Designing a minibinder against bacterial guanylate kinase

The most distinctive residue at this site on bacterial guanylate kinase is an isoleucine on an exposed beta strand. The starting minibinder pairs a strand of its own with that residue's backbone and gathers nonpolar side chains around it. Every structure described here is computed, as is every gain, loss or lack of change, and none has been measured.

Target sequence: MQQTKSKGRRRSRSAAHKPRGQDGPGRTGHHAPRAARPSSAKAEQQPQRREPLPLTNPVLILISAPSGGGKTTVVHQLLAARPDMTRVVTCTTREPRPGEVDGVDYYFLTAASFLKRLQAGNFLEHAIVYGHSYGTLKSEVLGKLRQGKDVLLNVDVQGAATIRERAQQDSELKRALVSVFLTPRSLEILEQRLRRRGTDSEAAIQKRLSVARREIAQWRHFDYLVISDTINEDLRRMQAIVAAEKLRVARAQAPET

Starting binder, 63 residues: MEEYLIVPAEKEGKTYKLKIPDYFKDFDIKVKAEPVPDSPDEIHFMIELNGIKSRVVYDLNEE

A model of the two together, with the target as the first chain:
């Protein structure tokens, strides 16, 4: 049996497409022991058996906001500012519409395949929308994280609660998960934003505020609360959260010695 | 031809007919009342499919 789980194995090597450009860090010139450094000729034996851990310490950012709270813009700007952050492709049982491409717009599954994955607990979340099933696979999120990408999930507070619960069942997801609630400071500010757009009836505005009040009450379940300000400040705070979370010891690879 | 189970759900004194794909016909389906989070045009219902939590989005424009 392999001792891949005990200590006895050193690092590294592992690969699979992995980078190895670990040449020394740019530190002072003396590295004792230089022998343990970068081009250690045989870190180990046949290096290929395991995929190496990503060096970027990837995170899964789960972001929610109250209805009408303006989350869409900051999500788009965060993705644009971080080329190693991505979204994931959702599964569906509906037929593709003209122009939709499998693996790009959706993974188009048969009903049997969807049900098999549902009963096996393979979805982070799923829903029935207008008579068709949709779901996000844990393996899709894990695949992106293992490629060294940060993953952004944009969900409502109920979806966030489901994903928090399901992530506790998977140590990789649990380690990567960071949840953020973005909200205006008050319902009055949210109301002002909705009225300034001028596109909703008074009844629609009041319904959104009623829903928003209940959603804002869920803020304590999140790892971070971001009180919305300008778009630039919201983006700055989101980037600070991502950067700090990627530095946590729980996500780190040990320094080379 | 698509086939659906029609599952009644109640919210605020009104009954809605949720369309659930018929490939769930052998599942135990339970409806749980939940608030609508995002849209004046949609209601979200939380359901369980053999105890597995999911949700159904109902289109208010469908009537």
């Amino acid at each position: 049996m392999q001792q891949t789980k005990s200590k006895g194995r050193r690092r590294s090597r592992s690969a699979a497409h992995k980078p190895r450009g670990q040449d020394g860090p740019g530190r002072t010139g003396h590295h004792a022991p230089r022998a343990a450094r970068p081009s250690s000729a045989k870190a180990e034996q046949q290096p290929q058996r395991r995929e190496p851990l990503p060096l970027t310490n990837p995170v899964l950012i789960l972001i929610s906001a109250p209805s009408g709270g303006g989350k869409t813009t900051v999500v788009h700007q965060l993705l644009a500012a971080r080329p190693d952050m991505t979204r994931v492709v959702t599964c569906t049982t509906r037929e593709p519409r003209p122009g939709e491409v499998d693996g790009v717009d959706y993974y188009f599954l048969t009903a049997a395949s969807f049900l098999k994955r549902l009963q096996a607990g393979n979805f982070l979340e799923h829903a029935i929308v207008y008579g068709h099933s949709y779901g996000t696979l844990k393996s899709e999120v894990l695949g992106k994280l293992r490629q060294g990408k940060d993953v952004l999930l944009n969900v409502d507070v109920q979806g966030a609660a489901t994903i928090r619960e399901r992530a506790q069942q998977d140590s990789e997801l649990k380690r990567a998960l960071v949840s953020v609630f973005l909200t205006p400071r008050s319902l009055e500010i949210l109301e002002q934003r909705l009225r300034r757009r001028g596109t909703d009836s008074e009844a629609a505005i009041q319904k959104r505020l009623s829903v928003a009040r209940r959603e804002i009450a869920q803020w304590r379940h999140f790892d971070y609360l971001v009180i919305s300000d300008t778009i630039n400040e919201d983006l700055r705070r989101m980037q600070a959260i991502v950067a700090a979370e990627k530095l946590r010891v729980a996500r780190a690879q040990a320094p080379e010695t | 031809m698509e086939e659906y189970l029609i599952v009644p759900a109640e919210k605020e004194g009104k009954t809605y007919k949720l369309k659930i794909p018929d490939y769930f016909k052998d599942f135990d389906i339970k409806v749980k009342a939940e608030p609508v989070p995002d849209s004046p045009d949609e209601i979200h219902f939380m359901i369980e499919l053999n105890g597995i939590k999911s949700r159904v989005v109902y289109d208010l424009n469908e009537e």

The isoleucine is target Ile128. Binder Arg55 and Val57, on the fifth strand, hydrogen-bond to its backbone, while binder Ile20, Pro21, Phe24 and Val56 surround it. Each variant is made from, and compared with, the working design, meaning the best one so far.

The first variant, V36I+S54T, is predicted to improve binding. In a binder loop, Val36 has no consistent partner, whereas the longer Ile36 reaches target Gln158. On the pairing strand, Thr54 keeps a hydrogen bond to target His126, gives up the one to its backbone, and adds packing against His126 and Ile128. Binder Lys53 loses a hydrogen bond to target Arg166. The added methyl groups plausibly tighten the fit, though neither can be credited alone. Both replacements enter the working design.

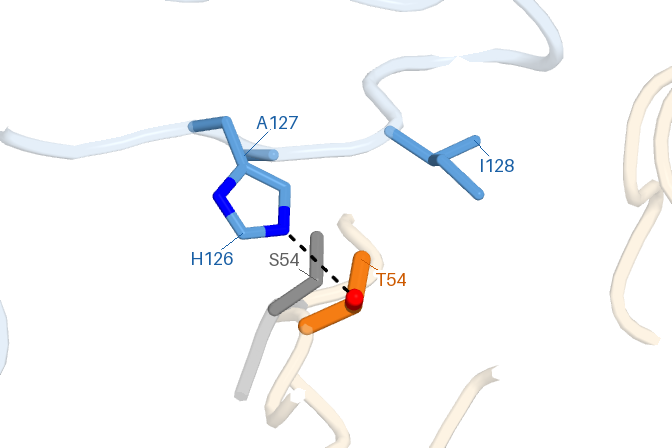
S54T beside target His126, Ala127 and Ile128, with the old side chain in gray, the new one in orange and target residues in blue. Here and below, any dashes link polar atoms that lie close in one sampled model; the description keeps to bonds found in a majority of the models.

I52R+L60V gives a predicted loss. Binder Ile52, on the pairing strand, rests against target Leu118, which arginine only grazes, and neighboring Lys53 loses its backbone hydrogen bond to target His126. In the binder's tail, Val60 drops a faint contact with target Lys207. A charged side chain is probably a poor partner for the leucine.

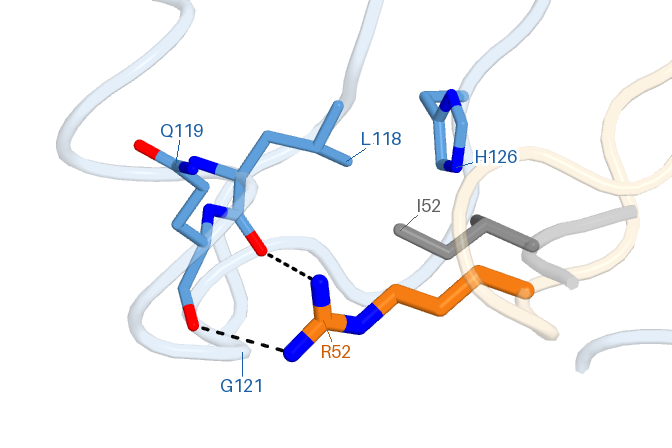
I52R with target Leu118, Gln119, Gly121 and His126.

F24L+P37G is predicted to impair binding severely. The binder's Phe24 extends from a loop to bridge target Leu115, Leu118 and Ile128, and the smaller leucine hardly reaches them. Binder Ile52 also comes off Leu118. In another loop, Gly37 loses the proline's contact with target Val211. An underfilled hydrophobic patch and a floppier loop could both contribute.

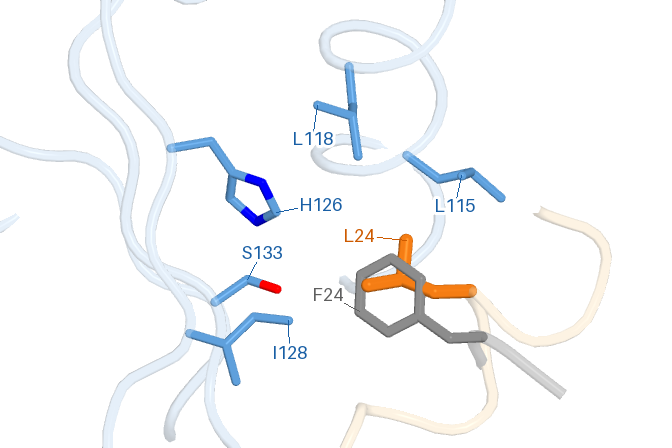
F24L among target Leu115, Leu118, His126, Ile128 and Ser133.

E63D leaves predicted binding essentially unchanged. This is the binder's last residue, and neither acid makes lasting contact with the target, so the shorter chain has little to disturb. The working design keeps Glu63.

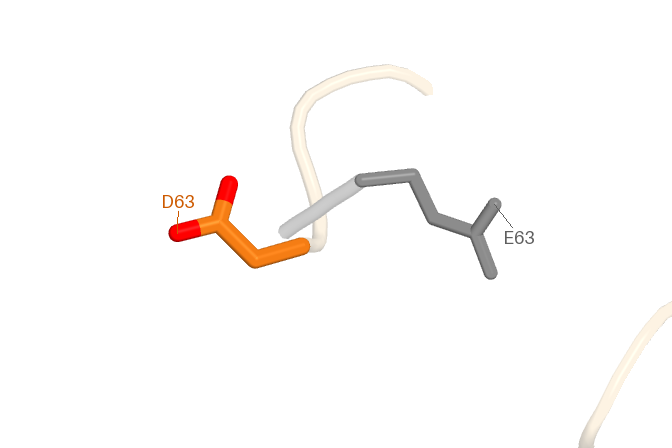
E63D, with no target residue near enough to draw.

With M46Y+T54S, the result is a predicted loss. Tyr46, on the binder's fourth strand, forms a hydrogen bond to target Gln158 where methionine has no stable contact. Ser54 recovers the bond to the backbone of target His126 but loses threonine's packing against His126 and Ile128. That packing may matter more, or the bulky tyrosine may carry its own cost. Either way, new hydrogen bonds do not guarantee a gain.

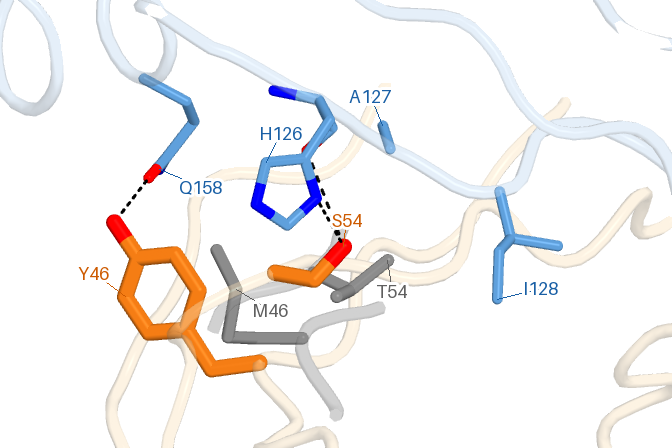
T54S and M46Y with target His126, Ala127, Ile128 and Gln158.

I52M+V56E brings a large predicted loss. In the working design, these strand positions cover target Leu118 and Ile128, respectively. The variant cannot be placed reliably on the target, so its contacts are unknown. Forcing a carboxylate against Ile128 is a likely cause, since burying charge is costly, but the methionine is not tested separately.

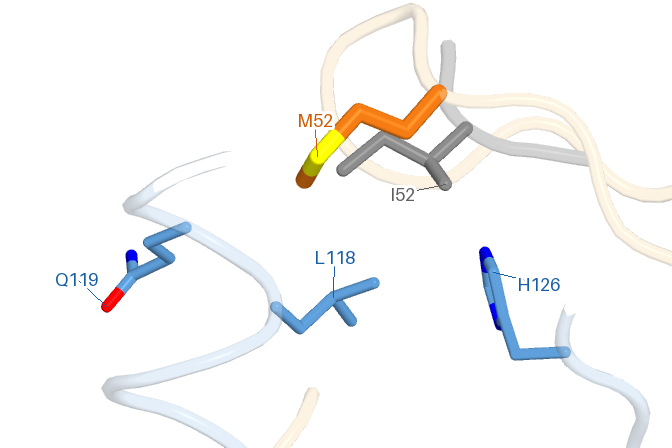
I52M near target Leu118, Gln119 and His126.

I20L+F24V is predicted to impair binding sharply. Leu20, on the binder's second strand, still meets target Ile128, but Val24 loses hold of the whole Leu115, Leu118 and Ile128 patch. Nearby contacts rearrange: the binder gains hydrogen bonds to target Gly131 and His132, while its Tyr23 leaves target Thr93. Together with the earlier leucine variant, this suggests that position 24 needs a large ring, although neither variant isolates it.

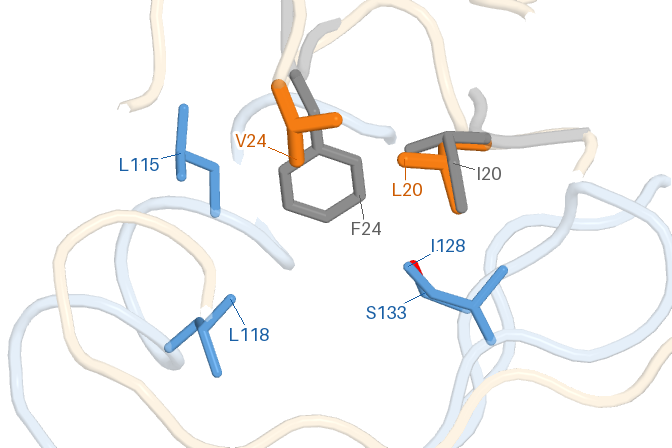
F24V and I20L with target Leu115, Leu118, Ile128 and Ser133.

For I36V+M46H, the prediction is a loss. Going back to valine reduces binder residue 36 to a glancing contact with target Gln158, and binder His46 only brushes the same residue. This fits a useful role for isoleucine's extra reach, but histidine could also be a poorer occupant of the fourth strand.

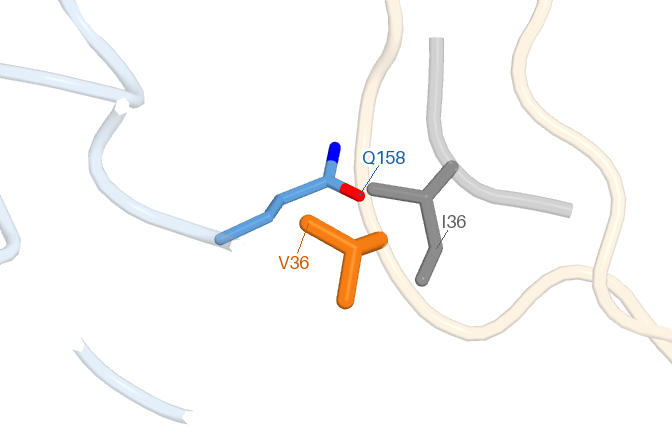
I36V beside target Gln158, with the old binder overlaid on the new pose.

Y23Q+V57L is predicted to impair binding. The binder's loop residue Tyr23 hydrogen-bonds to target Thr93 and Ser133 and lays its ring against Thr93, Ala111 and Leu115. Glutamine engages only Ala111, and binder Phe24 and Phe27 lose touch with target Ile128 and Gln119, respectively. Leu57 preserves valine's strand pairing and its contact with target Val129, so the missing tyrosine is the likelier cause.

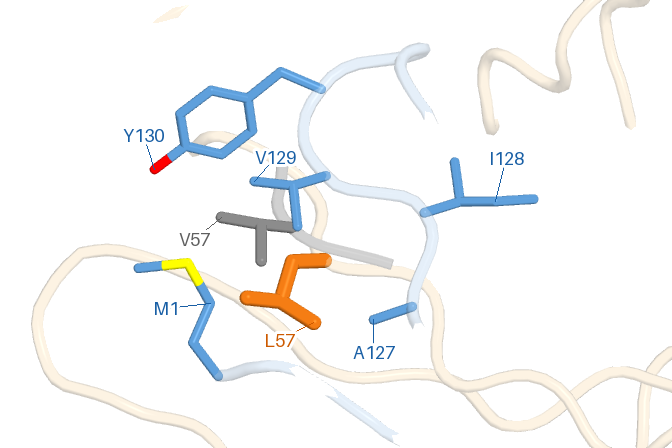
V57L alongside target Ala127, Ile128, Val129 and Tyr130.

D59S makes no appreciable difference to predicted binding. At the end of the binder's pairing strand, serine sits against target Tyr130 just as aspartate does, which suggests the charge is dispensable. Asp59 stays in the working design.

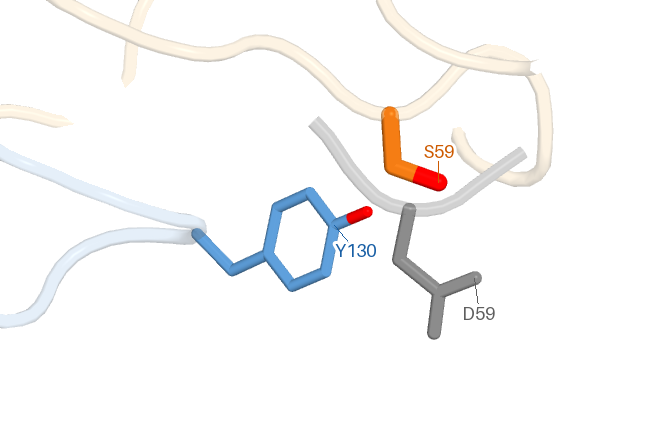
D59S next to target Tyr130.

L60K comes out neutral in the prediction. Binder Leu60 only skims target Lys207, and the replacement puts a positive charge near it. Repulsion might be expected, but flexible lysines at the edge of an interface can probably avoid each other. The replacement is not carried forward.

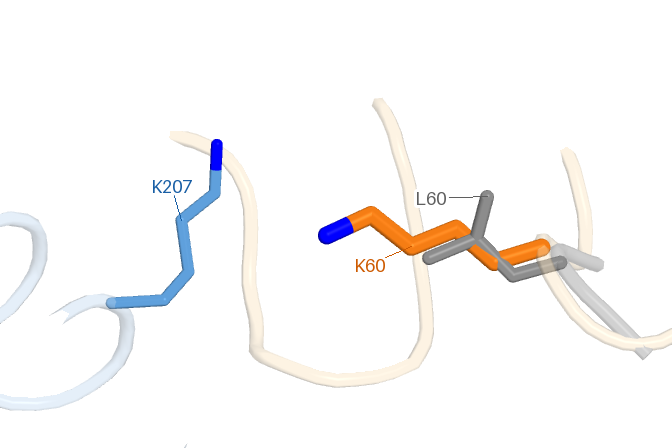
L60K next to target Lys207.

Y23F+D38P produces a large predicted loss. Phe23 keeps the ring contacts with target Thr93, Ala111 and Leu115 but has no hydroxyl to bond with Thr93 and Ser133. In the binder loop containing residue 38, proline loses aspartate's backbone hydrogen bond to target Ser67 and only grazes Val211. It also removes a negative charge near target Asp156 and Glu215, but any relief seems outweighed by the lost bonds or by proline's constraint on the backbone.

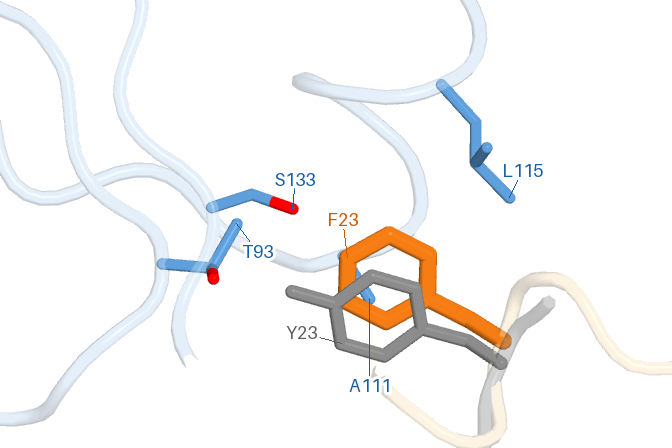
Y23F with target Thr93, Ala111, Leu115 and Ser133.

Y23F+I52L gives a predicted loss, though a smaller one. The same hydroxyl bonds disappear, while Leu52 maintains contact with target Leu118 and binder Lys53 loses its backbone bond to target His126. The shared replacement points to a role for the hydroxyl, and the difference in severity suggests that Pro38 does additional harm in the previous variant.

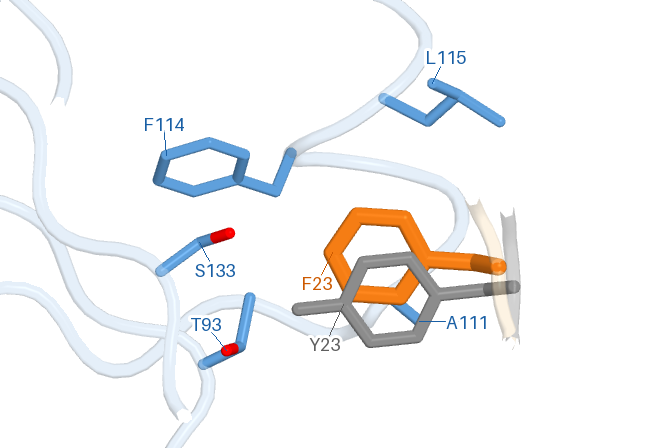
Y23F among target Thr93, Ala111, Phe114, Leu115 and Ser133.

Y23D on its own is predicted to impair binding. The short, charged aspartate touches only target Ala111, abandoning Thr93, Leu115 and Ser133, and binder Phe24 again separates from target Ile128. Here the loss belongs to position 23 alone. Tyrosine seems to suit this partly polar spot by combining a broad ring with a hydrogen-bonding tip, and it may also hold Phe24 in place.

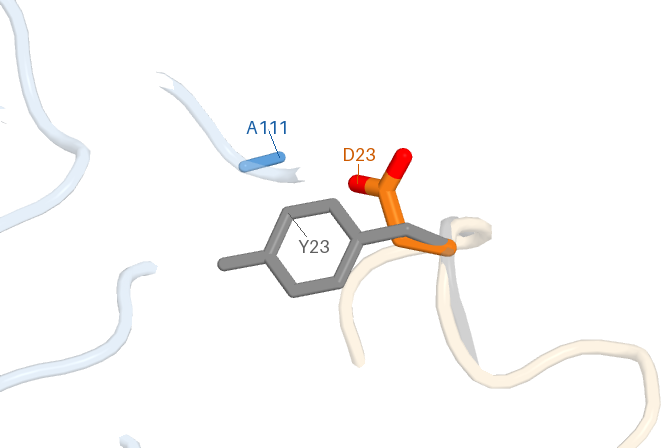
Y23D beside target Ala111, with the old binder overlaid on the new pose.

A large predicted loss follows from F27H+R55V. His27 makes only marginal contact with target Leu115 and Gln119, which the loop's phenylalanine covers. Val55 keeps the backbone pairing with target Ile128 but loses arginine's salt bridge to Asp156 and its contact with Ala127. The bond from binder Lys53 to target His126 also goes. Weaker nonpolar cover and the missing charge pair are both reasonable explanations.

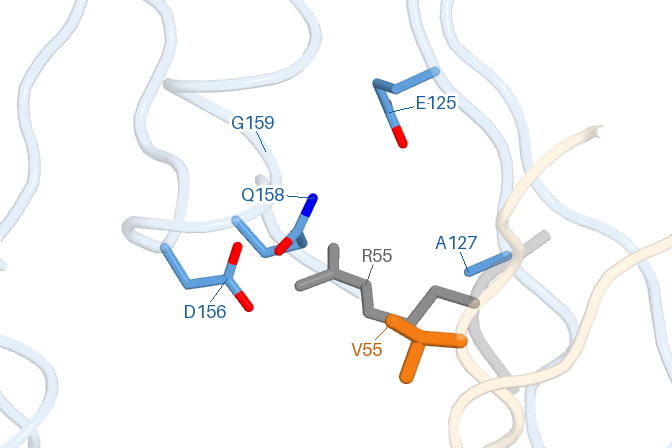
R55V with target Glu125, Ala127, Asp156, Gln158 and Gly159.

P40W is predicted to improve binding. The binder's loop proline touches target Ala204 and Arg208, whereas tryptophan spreads across Ser67, Gly68, Leu194, Arg208 and Val211. It hydrogen-bonds to the backbone of Arg208, and its own backbone bonds to Ser67. The binder also shifts, so that its Pro37 and Asp38 make backbone hydrogen bonds to target Gln158 and Pro37 meets target Gln218. The indole appears to fill space that proline leaves empty, though part of the gain may come from the shift. Trp40 joins the working design.

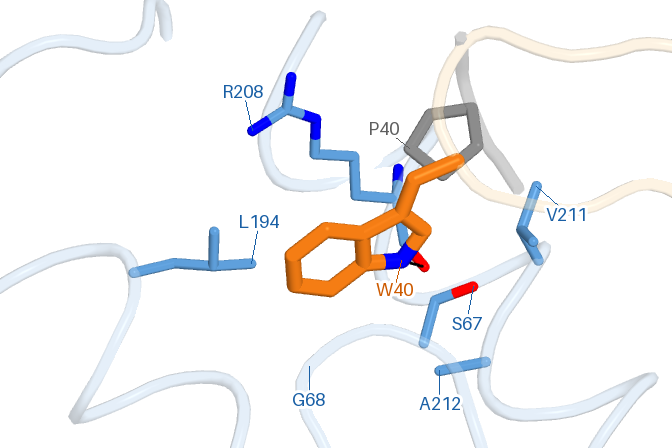
P40W among target Ser67, Gly68, Leu194, Arg208 and Val211, with the old binder overlaid on the new pose.

D38A, made on that background, gives a predicted loss. Ala38 only brushes target Val211, and binder residues 37 and 38 lose their bonds to target Gln158. Binder Pro37 also leaves target Gln218, and Trp40 loses its bond to target Ser67. Alanine could in principle support these backbone bonds, so aspartate probably acts indirectly by favoring the loop's shape. Asp38 is retained.

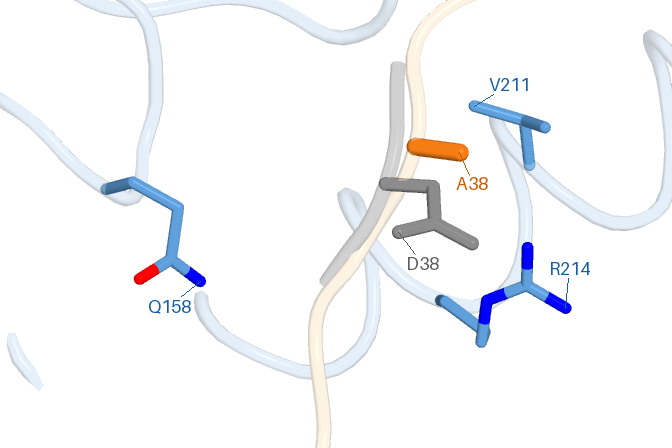
D38A with target Gln158, Val211 and Arg214.

The best design overall is therefore V36I+P40W+S54T, which is predicted to bind better than the starting binder and has a confidently modelled interface.

Final sequence: MEEYLIVPAEKEGKTYKLKIPDYFKDFDIKVKAEPIPDSWDEIHFMIELNGIKTRVVYDLNEE

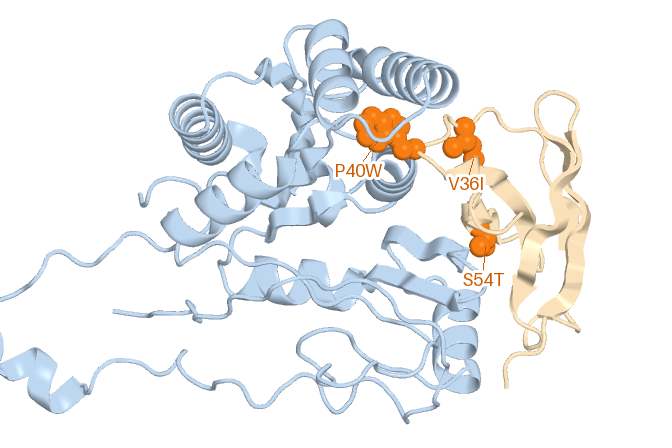
The whole final complex, with the target in pale blue, the binder in pale orange and the side chains that differ from the start as orange spheres.

What the predictions favor against this target is a paired strand with close nonpolar packing around it. Binder residues 53, 55 and 57 supply backbone hydrogen bonds along target His126 to Tyr130. Ile20, Pro21, Phe24, Phe27, Ile52 and Val56 of the binder cover the patch formed by target Leu115, Leu118 and Ile128. At its borders, the favored binder residues are tyrosine at 23, with both ring and hydroxyl engaged, and arginine at 55, which in the final model reaches target Glu125 and Asp156.

The predictions also favor a second foothold from the binder loop spanning 36 to 40, with tryptophan at 40 against target Leu194, Arg208 and Val211 and aspartate kept at 38. Isoleucine at 36 and threonine at 54 are favored as a pair, while binder positions 59, 60 and 63 tolerate the replacements tried. The changes to avoid, bearing in mind that most are seen only in combination, are smaller side chains at 24, charge at 52 or 56, loss of Tyr23 or Arg55, and replacements likely to reshape the loop at 37 and 38.